A minibinder interface with a bacterial mRNA interferase

The target, a bacterial mRNA interferase, has the sequence: MKEQFDIWLVNLNPARGTEPGKIRPSVIIQTNLLNQVGHPSTLICPITSQISEDENILRVKVDQKETGLDQDSEILVDQIRALDNRRFLEKLGKISKEKALELQEKLKALMDF

The starting design, a 74-residue minibinder, has the sequence: MESAEEALERLLRMLAEMSIKVNREAREKLEEARAQGDEEAEDFIEYFMVMAELFFAFAAQRIEESLERRRRRS

In silico complex, binder last:
């Protein structure tokens, strides 16, 4: 079962129009309250290996050792997607509790309700 | 009658059911927009689905926190 803060390989395809398909890792940010009842889509943030040079509230750095990813990467906090469950391909790992807390704080800051 | 805890549990289930229904209906419209090549509608529906799911997740989390506080007191 998919759980909050798991890392999954996902199919972001088709994004739109003629854009080629993209398969990339993503972290689940969806509350387990919805995951547990078979919600048909799941909120995610994509992960990129293109590391930014600047500190920034839109990125959370995650280590290769910590996550099981092929290389050090960053979570794209502001690129939230509601992804159909059929697009989840393979569980790759899970982010650490420390990084999950950082991600939650940055998501709250972006939502500023 | 229904206790406050029971009311909160029922509301939590109702929110999850509402989120599922909204998602299914929006997905249907998204697929229609994609089939028609209507990129503007597709963008709006995708945005709506993200915002709606965020709202339901946030509301559910707040209710769960209230339930946890009540259970600790009893």
């Amino acid at each position: 079962m998919k759980e909050q803060f798991d890392i999954w390989l996902v199919n972001l395809n088709p994004a739109r129009g003629t854009e080629p398909g993209k398969i990339r890792p993503s972290v689940i940010i969806q509350t387990n309250l919805l995951n547990q009842v078979g919600h048909p889509s799941t909120l995610i943030c994509p992960i990129t290996s293109q590391i930014s040079e600047d500190e920034n509230i839109l990125r959370v750095k995650v280590d290769q050792k910590e996550t099981g990813l092929d290389q050090d990467s960053e979570i794209l906090v502001d690129q939230i997607r509601a992804l159909d469950n059929r697009r989840f391909l393979e569980k790759l790992g899970k982010i650490s509790k420390e990084k999950a807390l950082e991600l939650q704080e940055k998501l709250k800051a972006l939502m500023d309700f | 009658m229904e206790s406050a805890e029971e009311a909160l549990e029922r509301l939590l289930r109702m929110l999850a059911e509402m989120s599922i229904k909204v998602n299914r209906e929006a997905r249907e419209k998204l697929e229609e927009a994609r089939a028609q090549g209507d990129e503007e509608a597709e963008d709006f529906i995708e945005y709506f689905m993200v915002m709606a799911e965020l709202f339901f997740a946030f509301a559910a989390q707040r209710i769960e926190e209230s339930l946890e506080r009540r259970r600790r007191r009893s």

The binder lays two helices against the target. Helix 1 meets a loop bearing target His39 and Pro40 and reaches toward Asp84. Helix 2 crosses target Gln30, Ser41, Leu43 and Ile80 to Ala82, with Arg16 near one end and Leu33 near the other. All structures here are modelled, and every binding outcome is a prediction drawn from them rather than a measurement. Each trial substitutes binder residues in the baseline, the best design so far, which stays unchanged unless stated.

1. Built from the starting design, V50S/E53D/A60R is predicted to be a much weaker binder. In the baseline, Val50 rests on target Ile80, Arg81 and Ala82, Glu53 hydrogen-bonds to target Gln30 and Ser41, and Ala60 grazes target Leu33. The variant has no reliable modelled placement. Shortening two interface side chains may be responsible, but their effects cannot be separated from that of the added arginine.

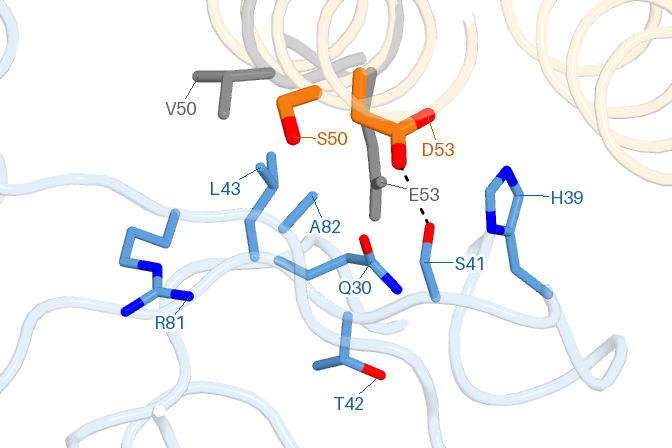
E53D and V50S near target Gln30, Ser41 and Ala82, with old side chains in gray, new ones in orange and target residues in blue. Each close-up shows one of several predicted models, with close polar atoms joined by dashes; the text counts only contacts that most of the models share.

2. With K21S, binding holds steady in the model. Neither lysine nor serine at this helix 1 position keeps a lasting contact with the target, which probably explains the indifference.

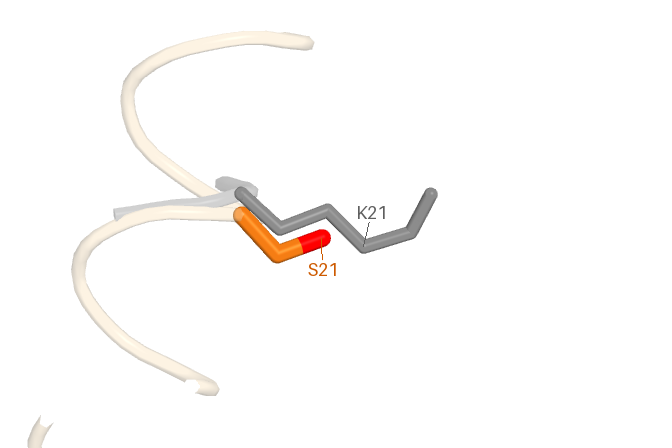
K21S, with no target residue close enough to be drawn.

3. The sequence containing E42A/E53Y/A60W is predicted to bind far more loosely. Binder Glu42, which skims target Ala15 and Arg16, loses its charge, while bulky rings replace the hydrogen-bonding Glu53 and the small Ala60. No dependable complex emerges, so crowding is plausible but no single substitution can be blamed.

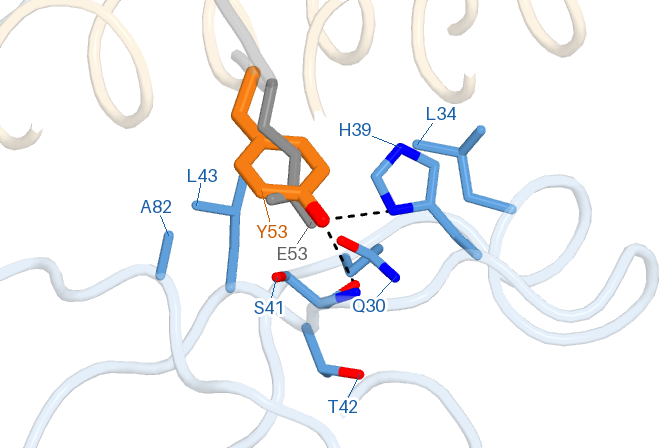
E53Y beside target Gln30, His39, Ser41 and Leu43.

4. The affinity of A16V is estimated to be higher than that of the baseline. Ala16 on helix 1 hardly reaches target Leu34 and Val37, whereas valine packs against Leu34, presumably filling a hydrophobic gap. Elsewhere, binder Glu42 gains a salt bridge to target Arg16, and binder Gln61 a hydrogen bond to target Thr31. A16V becomes the baseline.

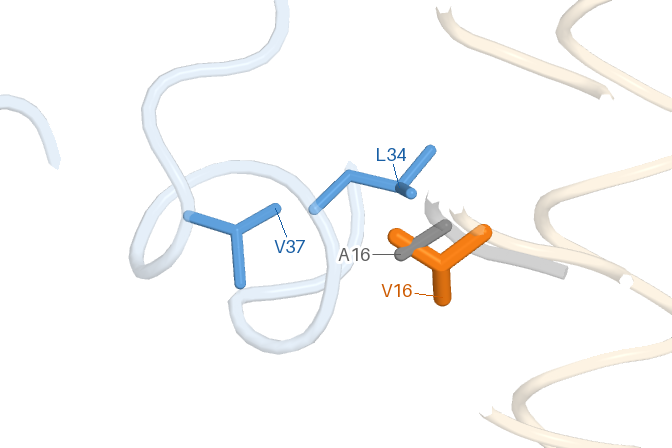
A16V beside target Leu34 and Val37.

5. Placed in the baseline, V50Y appears highly unfavorable to predicted binding. Valine on helix 2 lies against target Ile80, Arg81 and Ala82, but tyrosine retains only Ile80. The ring is probably too large to sit close to this stretch, and a new hydrogen bond from binder Glu53 to the backbone of target Thr42 does not compensate.

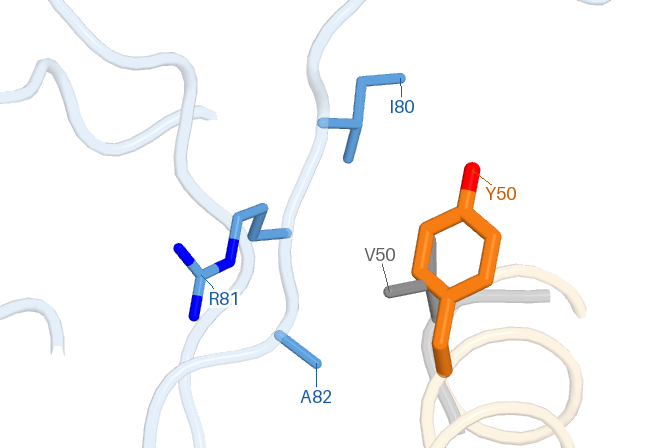
V50Y beside target Ile80, Arg81 and Ala82.

6. Carrying V50T/A57M/E64Q, the binder forms a stronger modelled interaction than the baseline. Threonine, shaped much like valine, keeps target Ile80 and Arg81 and hydrogen-bonds to the Ala82 backbone. Ala57 only brushes target Thr31 and Leu34, while methionine spreads over Ile29, Gln30, Thr31 and Leu43. Gln64 lies on target Leu33 as glutamate did. Binder Phe58 also picks up target Met111, and binder Gln61 trades its hydrogen bond to target Thr31 for packing. The individual contributions are unresolved, and all three substitutions enter the baseline.

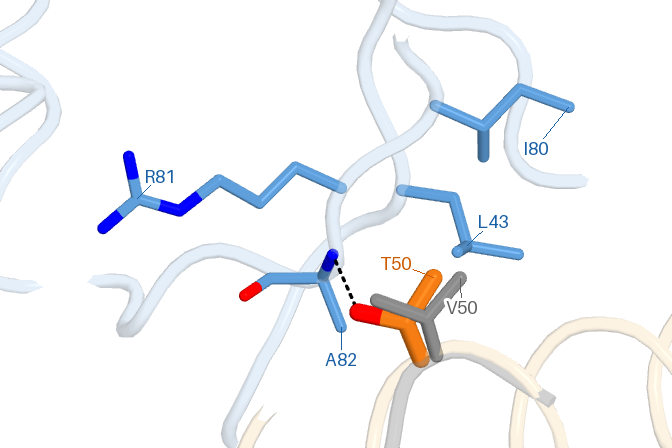
V50T beside target Leu43, Ile80, Arg81 and Ala82.

7. The N23D variant is predicted to be neither stronger nor weaker than the baseline. Like asparagine, aspartate on helix 1 packs against target His39 and Pro40 and hydrogen-bonds to Ser41. Their similar shapes seem to matter more than the difference in charge.

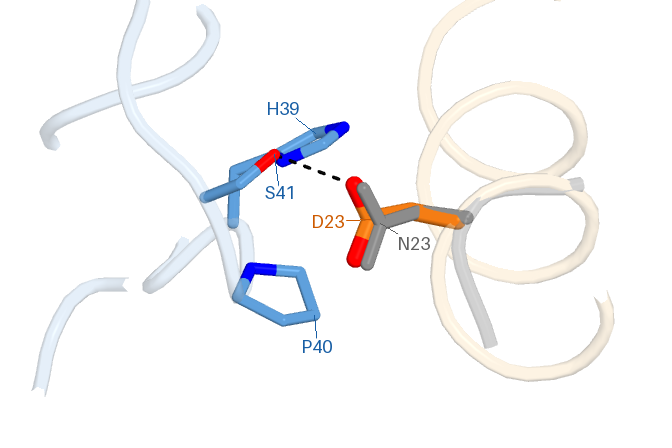
N23D beside target His39, Pro40 and Ser41.

8. With E53R, modelled binding drops sharply. Glutamate hydrogen-bonds to target Gln30 and Ser41 while lying against His39 and Leu43, and with arginine the binder finds no convincing position. Arginine is longer, positively charged and a hydrogen-bond donor, so it probably cannot occupy a site suited to an acceptor.

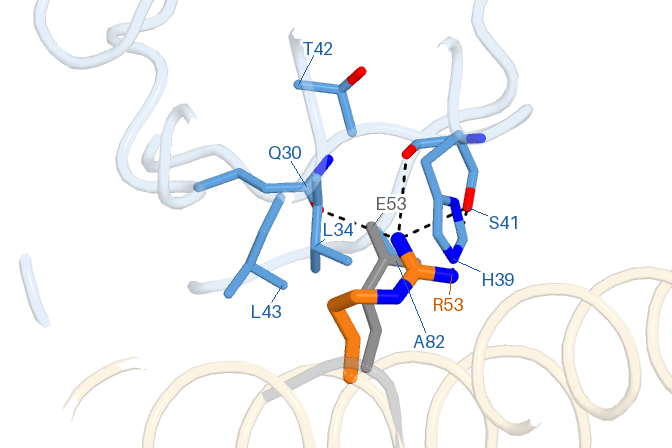
E53R beside target Gln30, His39, Ser41 and Leu43.

9. The E46L/E53I/Q61N sequence is expected to bind more loosely. On helix 2, Leu46 loses the glutamate's marginal contact with target Arg81, and Asn61 hydrogen-bonds to target Thr31 where glutamine packed. Ile53 preserves packing on target His39, Ser41 and Leu43 but cannot hydrogen-bond, and binder Met57 loses target Leu43. The missing bonds at position 53 are a plausible cost, though not an isolated one.

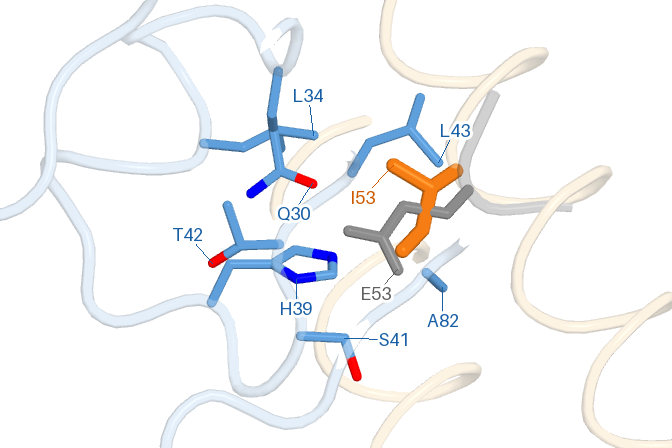
E53I beside target Gln30, His39, Ser41 and Leu43.

10. The estimated affinity of R34L is close to that of the baseline. Binder Arg34, on helix 1, sits near the like charges of target Arg16 and Arg87, while leucine makes no persistent contact. Removing the charge brings no evident gain, suggesting that any repulsion at this edge is weak.

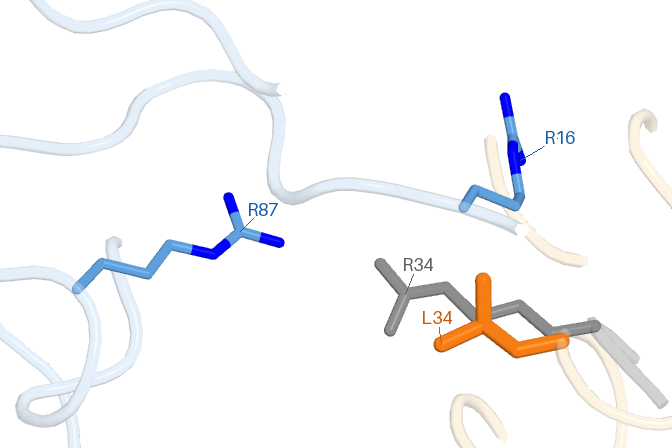
R34L near target Arg16 and Arg87.

11. The combination L12Y/V16A/R34A seems strongly unfavorable to binding in the model. On helix 1, Tyr12 packs against target Leu33, which leucine scarcely reaches, and Ala34 removes the charge near the target arginines. Ala16 gives up the packing on target Leu34. That reversal probably contributes, given trial 4, but the contacts do not explain the full size of the loss.

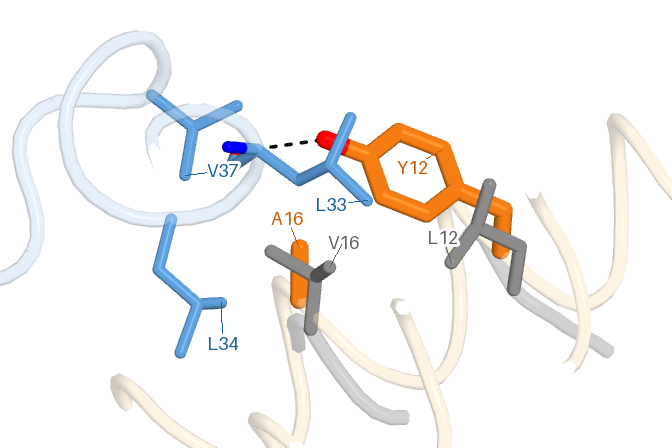
V16A and L12Y beside target Leu33, Leu34 and Val37.

12. Carrying I20L, the binder forms a weaker predicted interaction. Isoleucine on helix 1 covers both target His39 and Pro40, whereas leucine keeps only His39, although binder Val16 gains target Val37. Since the two residues are isomers, the position of the branch seems to determine the fit against this loop.

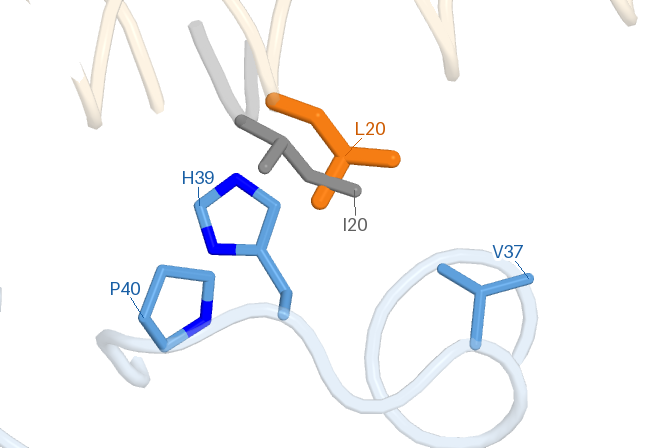
I20L beside target Val37, His39 and Pro40.

13. Built from the baseline, N23A is the stronger binder by prediction. Alanine keeps target Pro40 but loses the His39 contact and the hydrogen bond to Ser41. Binder Ser19 gains a backbone hydrogen bond to target His39, although this also appears with N23D and so cannot alone explain the gain. Burying either polar side chain may cost more in lost hydration than its hydrogen bond repays. N23A is carried forward.

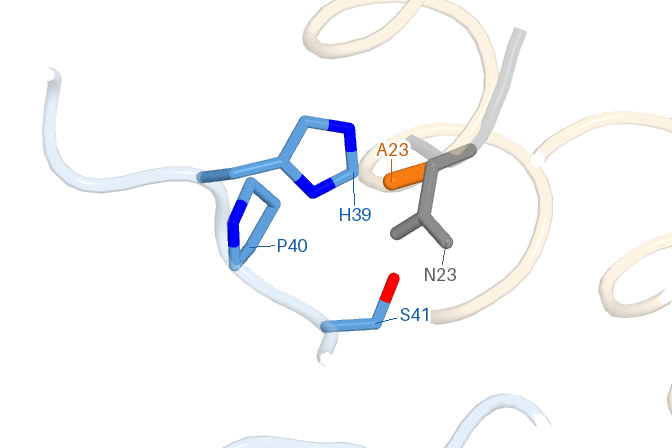
N23A beside target His39, Pro40 and Ser41.

14. With E53G, binding falls in the model. Glutamate hydrogen-bonds to target Ser41 and packs against His39, Leu43 and Ala82, while glycine retains only a trace of contact with Leu43. Binder Met49 and Leu54 also lose target Ala82 and Met111, respectively. Glycine probably leaves a cavity and may loosen helix 2.

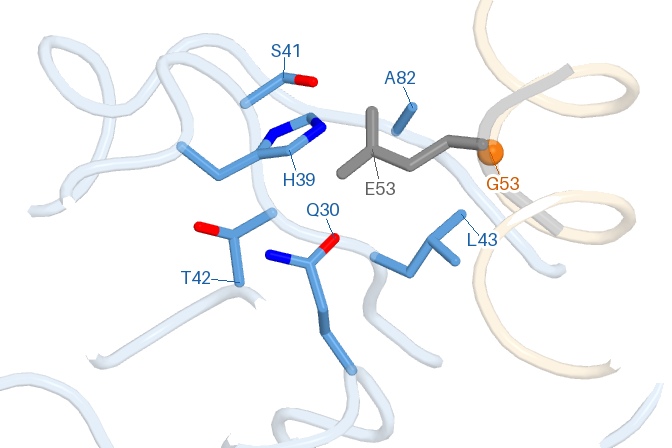
E53G beside target His39, Ser41, Leu43 and Ala82.

15. The sequence containing R27L is predicted to bind more tightly. Arginine on helix 1 forms a salt bridge with target Asp84 but also presses against the like-charged Arg86. Leucine packs on target Pro40 and Asp84 instead. Nonpolar contact and relief of repulsion apparently outweigh the salt bridge, even as binder Glu31 comes near the negative charge of target Asp84. R27L joins the baseline.

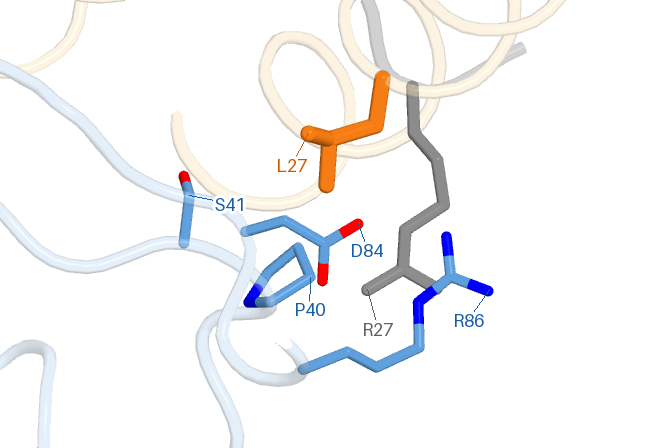
R27L beside target Pro40, Asp84 and Arg86.

16. The affinity of E31D is estimated to be about that of the baseline. Either acid on helix 1 forms a salt bridge with target Arg86 while lying near Asp84. Binder Ile20 loses its contact with target Pro40, without an evident penalty in this setting.

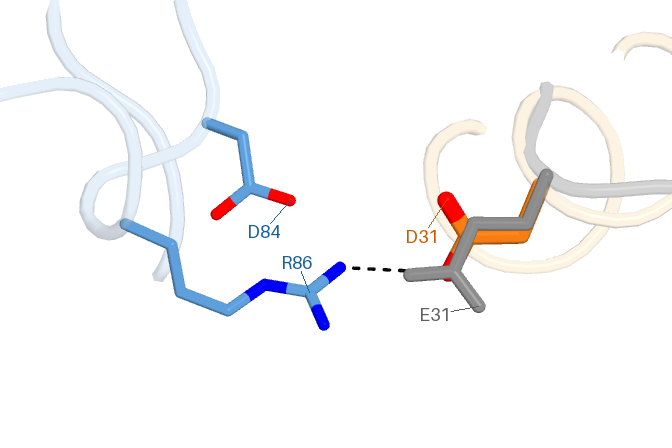
E31D beside target Asp84 and Arg86.

17. Introduced into the baseline, E42K appears very unfavorable to predicted binding. Binder Glu42 on helix 2 only grazes target Arg16, yet the lysine variant has no credible placement. Repulsion from that arginine is a possible cause, but so light a contact does not account for so large an effect.

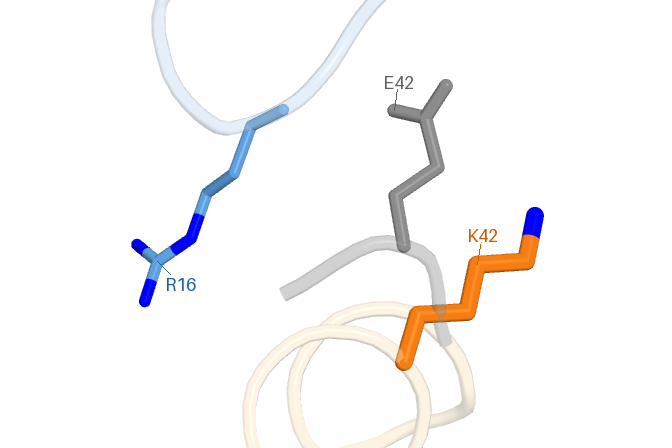
E42K near target Arg16.

The best design overall is A16V/N23A/R27L/V50T/A57M/E64Q, which has a confidently modelled interface and is predicted to bind far more strongly than the starting design. Its sequence is: MESAEEALERLLRMLVEMSIKVAREALEKLEEARAQGDEEAEDFIEYFMTMAELFFMFAAQRIQESLERRRRRS

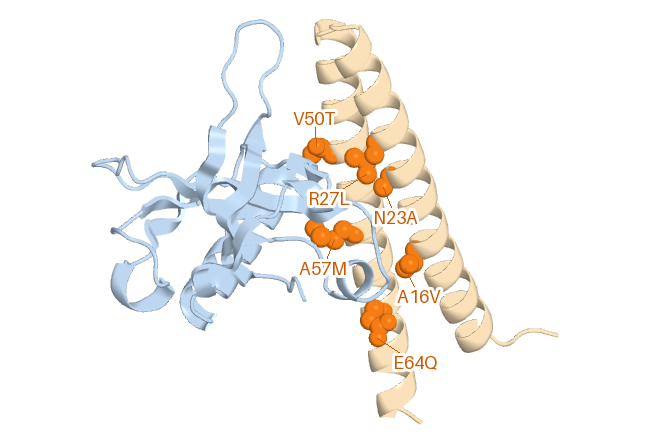
The final complex, with the target in pale blue, the binder in pale orange and side chains that differ from the start as orange spheres.

On helix 1, the predictions favor closely fitted nonpolar side chains: valine at 16 against target Leu34, isoleucine at 20 over His39 and Pro40, alanine at 23 on Pro40, and leucine at 27 between Pro40 and Asp84. At 23 and 27, these outperform residues that make a hydrogen bond or salt bridge.

On helix 2, they favor glutamate at 53, which combines packing with hydrogen bonds to target Ser41 and, in the final model, the Thr42 backbone. Every variant that replaces it fares worse. Position 50 suits a compact, β-branched residue against target Ile80 to Ala82. Threonine there is favored as part of a set with methionine at 57, over target Gln30, Thr31 and Leu43, and glutamine at 64. Binder Leu54 and Phe58 complete this face against target Ile80, Met111 and Phe113.

The predictions argue against an aromatic ring at 50, arginine or glycine at 53, leucine at 20 and lysine at 42. Positions 21 and 34 tolerate the single substitutions tried, and position 31 accepts either acid.